Designing a minibinder against a DUF427 domain-containing protein

This site on a DUF427 domain-containing protein poses a problem of mixed chemistry. Its strands and loops set tryptophan and tyrosine rings beside glutamates, lysines and small polar groups, so a binder has to cover nonpolar surface without leaving the neighbouring polar atoms short of partners. All structures and binding effects described here are computed predictions, not measurements.

Target sequence: MARAVWNGTVLAESDQFELVEGNVYFPPSAIHSEYFKESSTHTTCSWKGVASYYTLSVNGQENPDAAWYYPEPKDAAKNIQGYIAFWKGVKVEK

Starting binder, 65 residues: DEDRQYANMPEEFREEFKRQMRKHFGYSDEAAEALLEAAKNGDKAARELFEKAARFFQENGLIPP

In the starting model, the binder's first helix pairs Arg4 with target Glu18, and its Gln5 hydrogen-bonds to the backbone of target Glu21 and Gly22. From the fourth helix, binder Gln58 reaches target Glu21 and Asn23. Two binder loop prolines, Pro10 and the C-terminal Pro65, rest against target tryptophans. Each variant is built on the running best, initially this design, and its mutations are carried forward only where stated.

1. The P10V+F13Y variant is predicted to engage the target less strongly than the running best does. Beforehand, binder Pro10 lies on target Trp47, and binder Phe13, in the second helix, lies against target Glu21. The variant has no reliable placement, so its new contacts are unknown. Either losing the rigid proline ring or adding a hydroxyl at position 13 could disturb this patch.

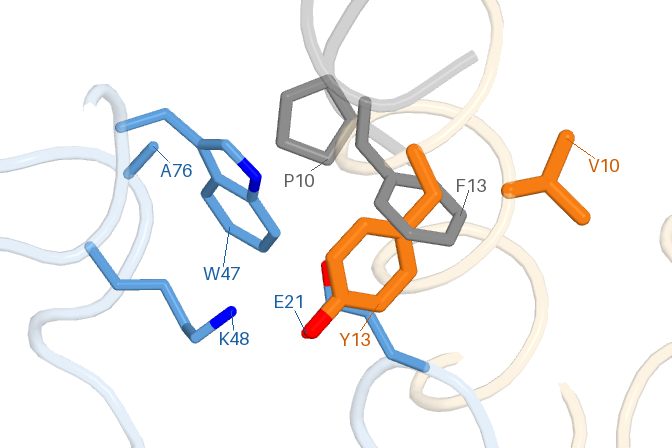
P10V and F13Y laid onto the earlier pose, with old side chains gray, new ones orange, and target Glu21, Trp47, Lys48 and Ala76 blue. The close-ups each come from a single predicted structure, whose polar contacts are dashed; the text goes by what most predictions agree on, which may be fewer bonds.

2. Per the model, R4D+P65D severely impairs recognition of the target. Binder Arg4 originally forms a salt bridge with target Glu18, while binder Pro65 covers target Trp68 and Trp87 and hydrogen-bonds through its backbone to target Lys48. No dependable complex emerges. One aspartate would face a like charge and the other would bring charge to an aromatic surface, so both are plausible causes.

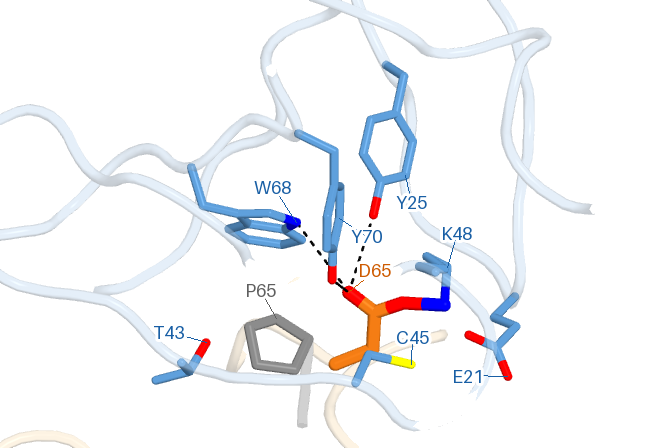
P65D, shown with target Lys48, Trp68 and Tyr70.

3. With E12Q+P65I in place, the binder is predicted to hold the target far more loosely. Binder Glu12 only grazes target Trp47, so suspicion falls more on the loss of binder Pro65 from its two tryptophans. Isoleucine is also nonpolar, which hints that shape or backbone restraint matters here, but the pose is uncertain and the mutations cannot be separated.

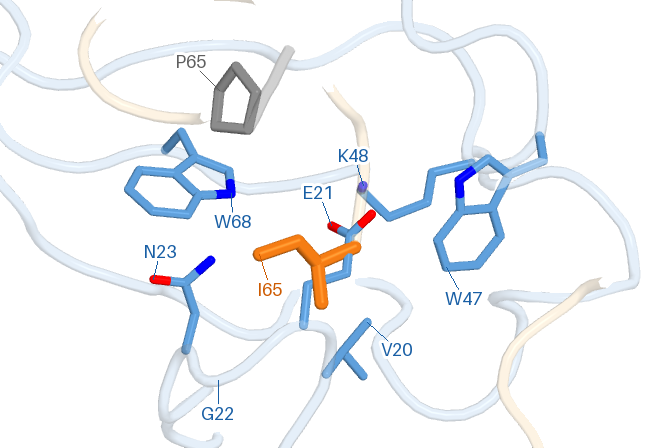
P65I laid onto the earlier pose, with target Trp47, Lys48 and Trp68.

4. One would expect the F13A+E51K variant to bind the target about as tightly as the running best. Binder position 13 trades its contact with target Glu21 for one with Trp47. In the fourth helix, binder Lys51 meets target Gly22, but a like-charge approach replaces the salt bridge to target Lys94. New contacts from binder Gln5 to target Val20 and from binder Pro64 to target Thr44 may compensate. Neither the phenyl ring nor that salt bridge appears indispensable.

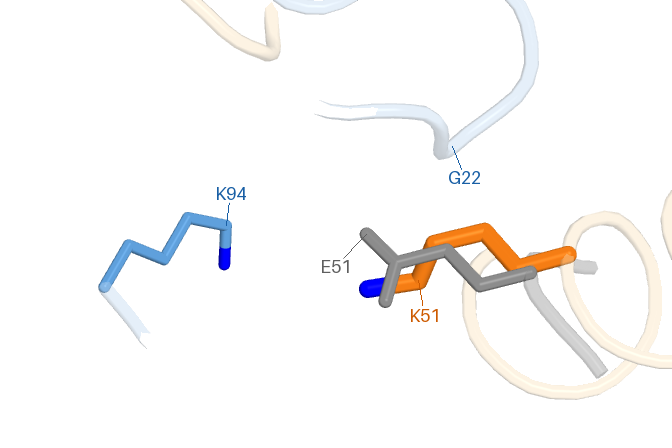
E51K, shown with target Gly22 and Lys94.

5. Entry for F13M+A54L+P65K: a large predicted regression from the running best. Binder Phe13 contacts target Glu21, which binder Ala54, in the fourth helix, just brushes. The variant cannot be placed with confidence. Leucine may crowd that glutamate, and lysine may be a poor substitute for the compact binder Pro65 against target Trp68 and Trp87.

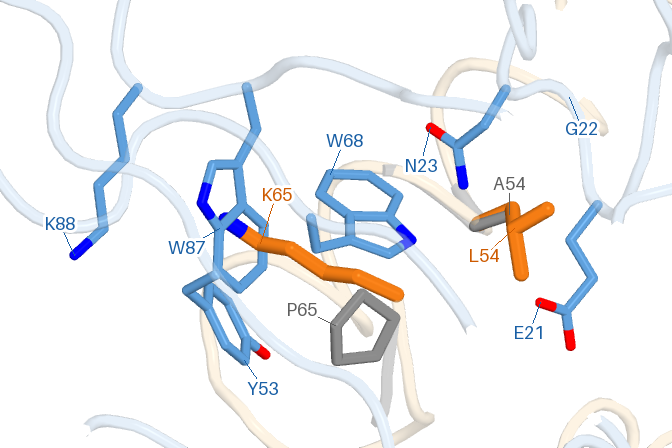
P65K and A54L laid onto the earlier pose, with target Glu21, Trp68 and Trp87.

6. The A54V+P65V variant is predicted to engage the target more strongly than the running best, and both mutations are carried forward. Binder Val54 now rests against target Glu21, probably because its extra methyl groups reach the glutamate's nonpolar stem. Binder Val65 retains the contacts with target Trp68, Trp87 and Lys48 and adds a backbone hydrogen bond to target Tyr70. Either mutation could supply the gain.

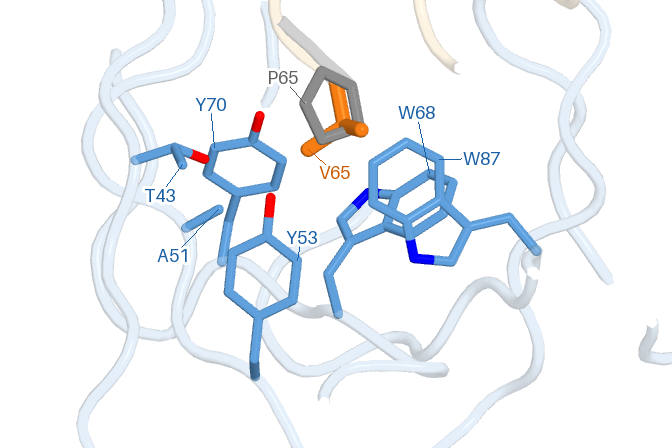
P65V, shown with target Trp68, Tyr70 and Trp87.

7. Per the model, F13M+P64S greatly impairs recognition of the target. In the running best, binder Phe13 touches both target Glu21 and Trp47, and binder Pro64 sits on target Cys45. The variant finds no convincing pose. With Val65 beside Ser64, the tail has lost both prolines and may be too flexible to settle.

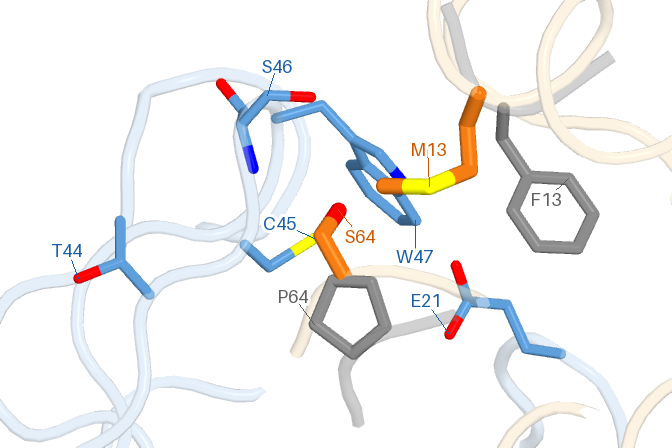
F13M and P64S laid onto the earlier pose, with target Glu21, Cys45 and Trp47.

8. Once F13M+F50E+V65S is introduced, the modelled binder holds the target much more loosely. Binder Phe50, in the fourth helix, joins Phe13 against target Glu21, so a glutamate there risks repulsion. Serine at binder position 65 also offers less nonpolar surface to target Trp68 and Trp87. Without a trustworthy pose, both explanations remain inferences.

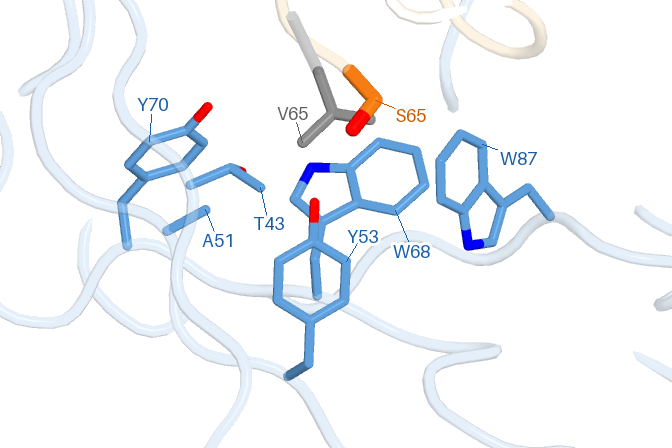
V65S laid onto the earlier pose, with target Trp68, Tyr70 and Trp87.

9. One would expect Q20E+V54A+V65P to bind the target more weakly than the running best. Binder position 20, in the second helix, makes no lasting target contact in either form. The two reversions loosen the packing on target Glu21 and remove the hydrogen bond to target Tyr70. New contacts elsewhere, including binder Glu12 on target Ser46, apparently do not make up the difference.

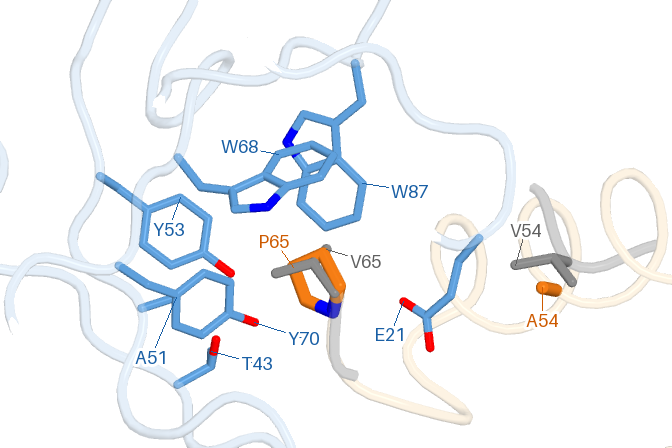
V65P and V54A, shown with target Glu21, Trp68, Tyr70 and Trp87.

10. Entry for P10L+E51D+V65Y: a steep computed regression from the running best. The mutations replace binder Pro10 on target Trp47, shorten binder Glu51, which now lies on target Gly22, and put a large ring at the C-terminus. No reliable complex results. A looser loop or a crowded tail could be responsible, as could aspartate's poor fit to a helix.

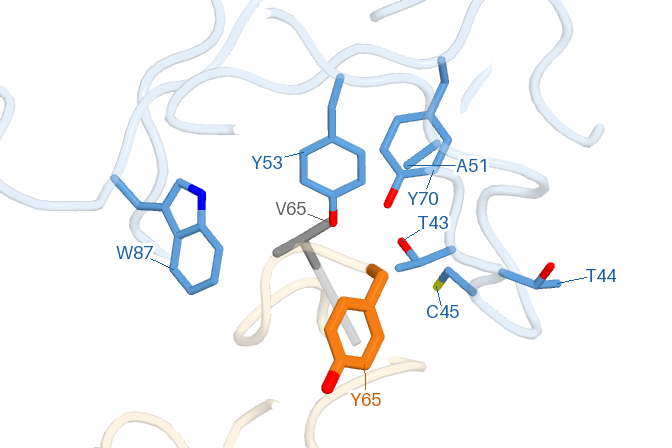
V65Y, shown with target Tyr53, Tyr70 and Trp87.

11. The E2D+E51Q+V65H variant is predicted to engage the target less strongly than the running best. Binder His65 preserves valine's contacts and adds target Tyr53, while binder Gln51 stays on target Gly22. In the first helix, however, binder position 2 leaves target Leu19 and brings its negative charge near target Glu18. Binder Phe50 also loses target Glu21. These changes may outweigh the extra ring contact.

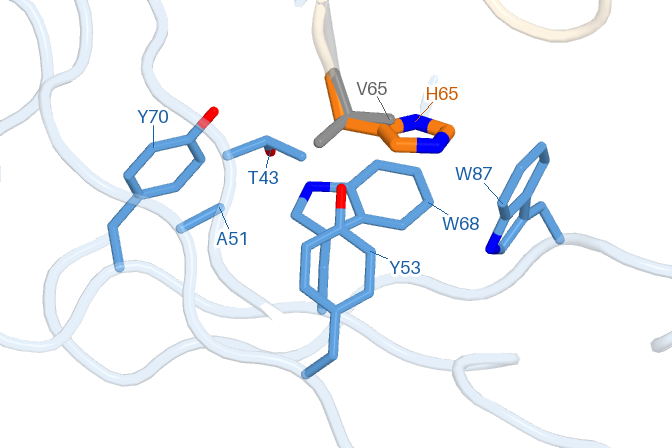
V65H, shown with target Tyr53, Trp68, Tyr70 and Trp87.

12. Per the model, R4P+E51K+Q58I sharply impairs recognition of the target. Proline cannot reproduce the salt bridge from binder Arg4 to target Glu18 and may distort the first helix. Isoleucine lacks the amide with which binder Gln58 hydrogen-bonds to target Glu21 and Asn23. The pose is unresolved, but these look likelier causes than E51K, which is tolerated in variant 4.

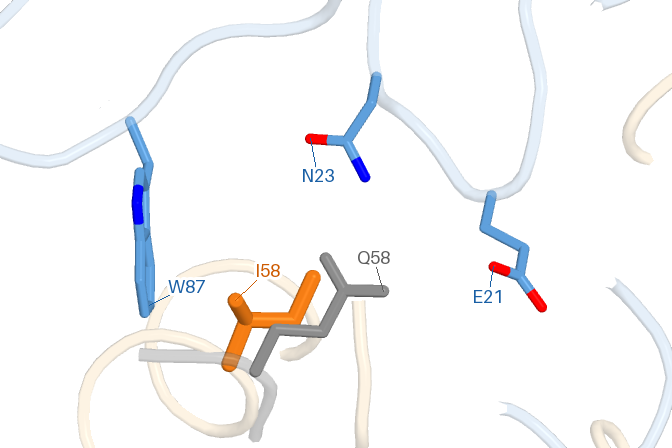
Q58I, shown with target Glu21, Asn23 and Trp87.

13. With F13N+V65N in place, predicted binding becomes far looser. Binder Phe13 and Val65 both cover target tryptophans, Trp47 for the first and Trp68 and Trp87 for the second. The variant has no well-defined placement, perhaps because asparagine's amide is costly to take out of water and offers those rings little nonpolar surface.

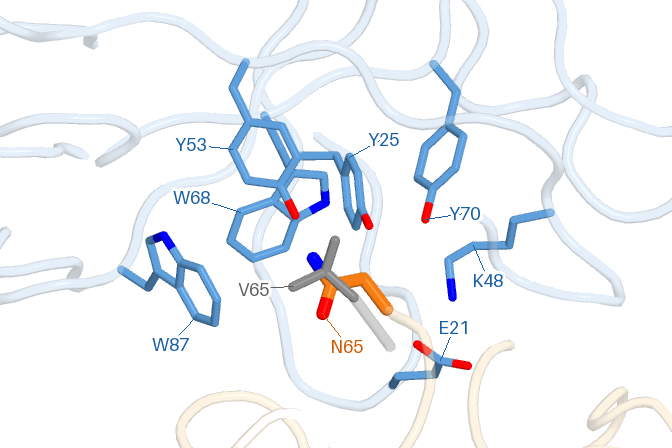
V65N laid onto the earlier pose, with target Lys48, Trp68, Tyr70 and Trp87.

14. One would expect P10V+V54R to bind the target much more weakly than the running best. Arginine at binder position 54 might seem a natural partner for target Glu21, yet no credible complex forms. The long side chain may not fit where valine does, or removing binder Pro10 from target Trp47, as in variant 1, may do the damage.

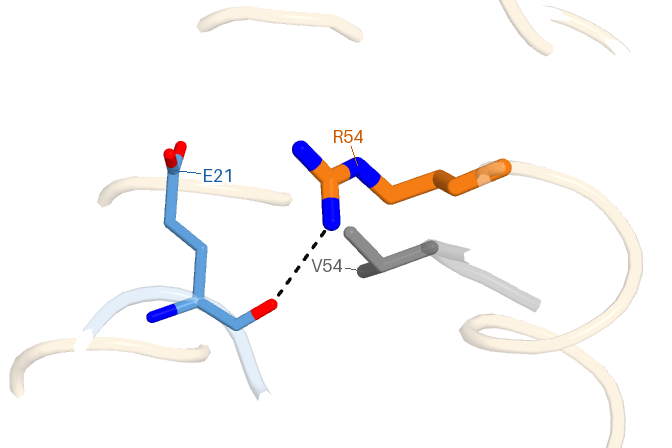
V54R, shown with target Glu21.

15. Entry for P10G+F13K+V65F: a large predicted step back from the running best. Binder Pro10 and Phe13, both on target Trp47, give way to a flexible residue and a charged one, while phenylalanine adds bulk near target Trp68 and Trp87. The placement is too uncertain to show which matters most.

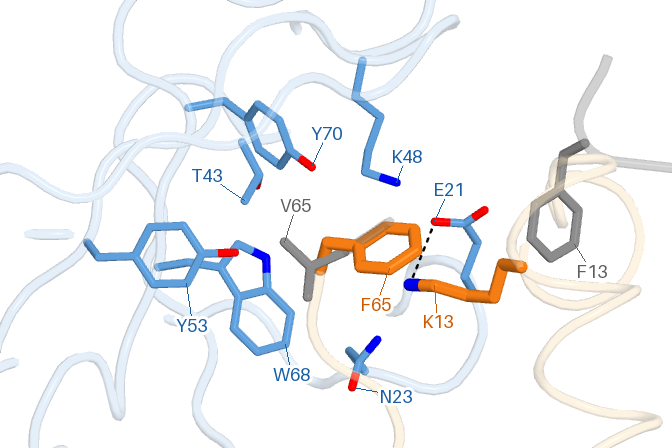
V65F and F13K, shown with target Glu21, Lys48, Trp68 and Tyr70.

16. The F13M+P64S+V65P variant is predicted to engage the target far more strongly than the running best, and all three mutations are carried forward. Binder Ser64 keeps the contact with target Cys45, leans on target Thr43, and hydrogen-bonds to target Thr43 and Tyr70. Binder Pro65 gives up the Tyr70 bond but keeps the one to target Lys48 and covers target Tyr53, Trp68 and Trp87. Binder Met13 rests on target Trp47 and binder Pro10 gains target Ala76, although binder positions 13 and 50 both leave target Glu21. This sequence differs from variant 7 only at position 65, so proline is decisive in this background. Its ring plausibly steadies the tail so that serine can meet its polar partners.

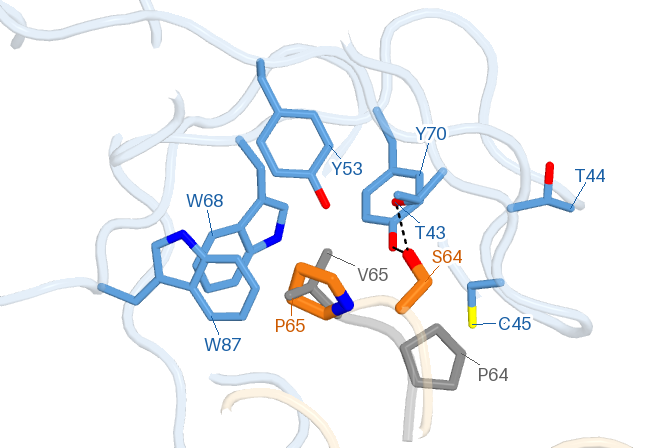
V65P and P64S, shown with target Thr43, Cys45, Tyr53, Trp68, Tyr70 and Trp87.

17. Per the model, P10Y+S64T+P65L badly impairs recognition of the target. The binder loses the proline on target Trp47 and Ala76 along with the one on target Tyr53, Trp68 and Trp87, and no dependable pose remains. Threonine keeps a hydroxyl at binder position 64, but its methyl group may crowd target Thr43, or the tail may simply lose its restraint.

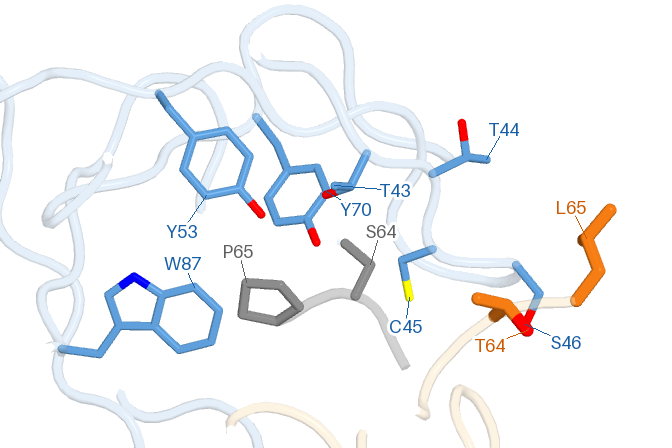
P65L and S64T laid onto the earlier pose, with target Thr43, Cys45, Tyr70 and Trp87.

18. Once R4S+Q58V is introduced, the binder is predicted to hold the target far more loosely. Binder Ser4 makes no stable contact, so the salt bridge to target Glu18 is gone. Binder Val58 touches target Trp87 but forfeits the hydrogen bonds to target Glu21 and Asn23, and binder Pro65 loses that same tryptophan. Although binder Met13 gains target Glu21, new packing seems a poor exchange for these polar links.

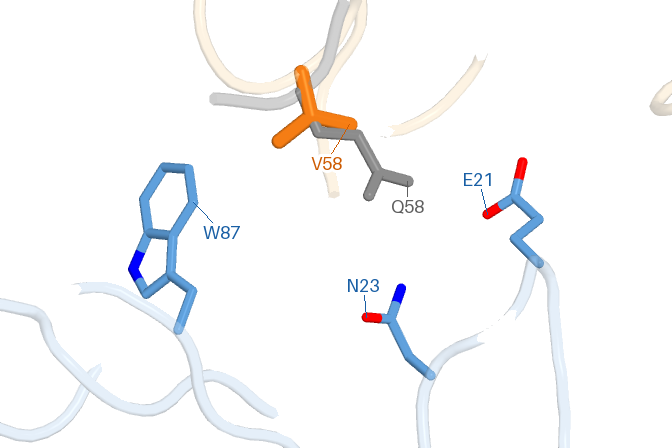
Q58V, shown with target Glu21, Asn23 and Trp87.

19. One would expect M13Y+Q58Y+E59V to bind the target far more weakly than the running best. Binder Glu59 only skims target Trp87, so the tyrosines are the likelier causes. One replaces the pliable binder Met13 on target Trp47, and the other puts a bulky ring where binder Gln58 links target Glu21 and Asn23. There is no reliable pose to confirm either.

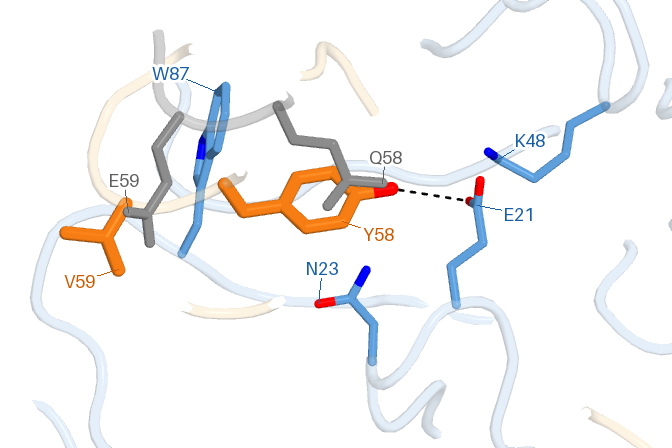
Q58Y and E59V, shown with target Glu21, Asn23, Lys48 and Trp87.

The best design overall is variant 16, which differs from the start by F13M+A54V+P64S. It is predicted to bind far better than the starting binder, and its interface is modelled with confidence.

Final sequence: DEDRQYANMPEEMREEFKRQMRKHFGYSDEAAEALLEAAKNGDKAARELFEKAVRFFQENGLISP

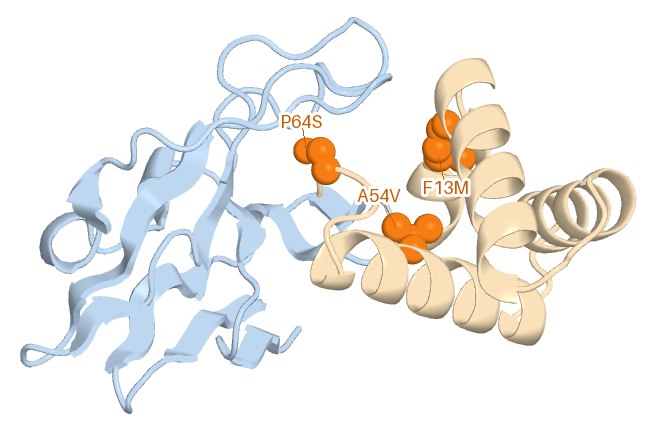
The whole final complex, with the target pale blue, the binder pale orange, and the side chains changed by F13M+A54V+P64S as orange spheres.

Against this target, the predictions favor a binder tail that combines a small hydrogen-bonding residue with a compact ring: Ser64 for target Thr43 and Tyr70, and Pro65 for target Tyr53, Trp68 and Trp87. The two positions are best chosen together, since binder Val65 features in an improvement beside Pro64 but fares much worse than proline in the design carrying Ser64 and Met13.

Elsewhere they favor keeping binder Arg4 as a positive partner for target Glu18, and the amide of binder Gln58 for target Glu21 and Asn23. Binder Gln5 also hydrogen-bonds in this region, though no variant tests it. The favored nonpolar residues on the binder are Pro10 and Met13 on target Trp47 and the modestly sized Val54 against target Glu21. Binder positions 13 and 51 allow some latitude.

The predictions disfavor acidic binder residues facing target Glu18 or Glu21, long side chains at position 54, replacement of Arg4, Pro10 or Gln58, and a tail with no proline. Charged, polar or bulky residues at binder position 65 likewise appear only in poorer variants. Because every variant combines mutations, most of these preferences rest on recurring patterns rather than isolated effects.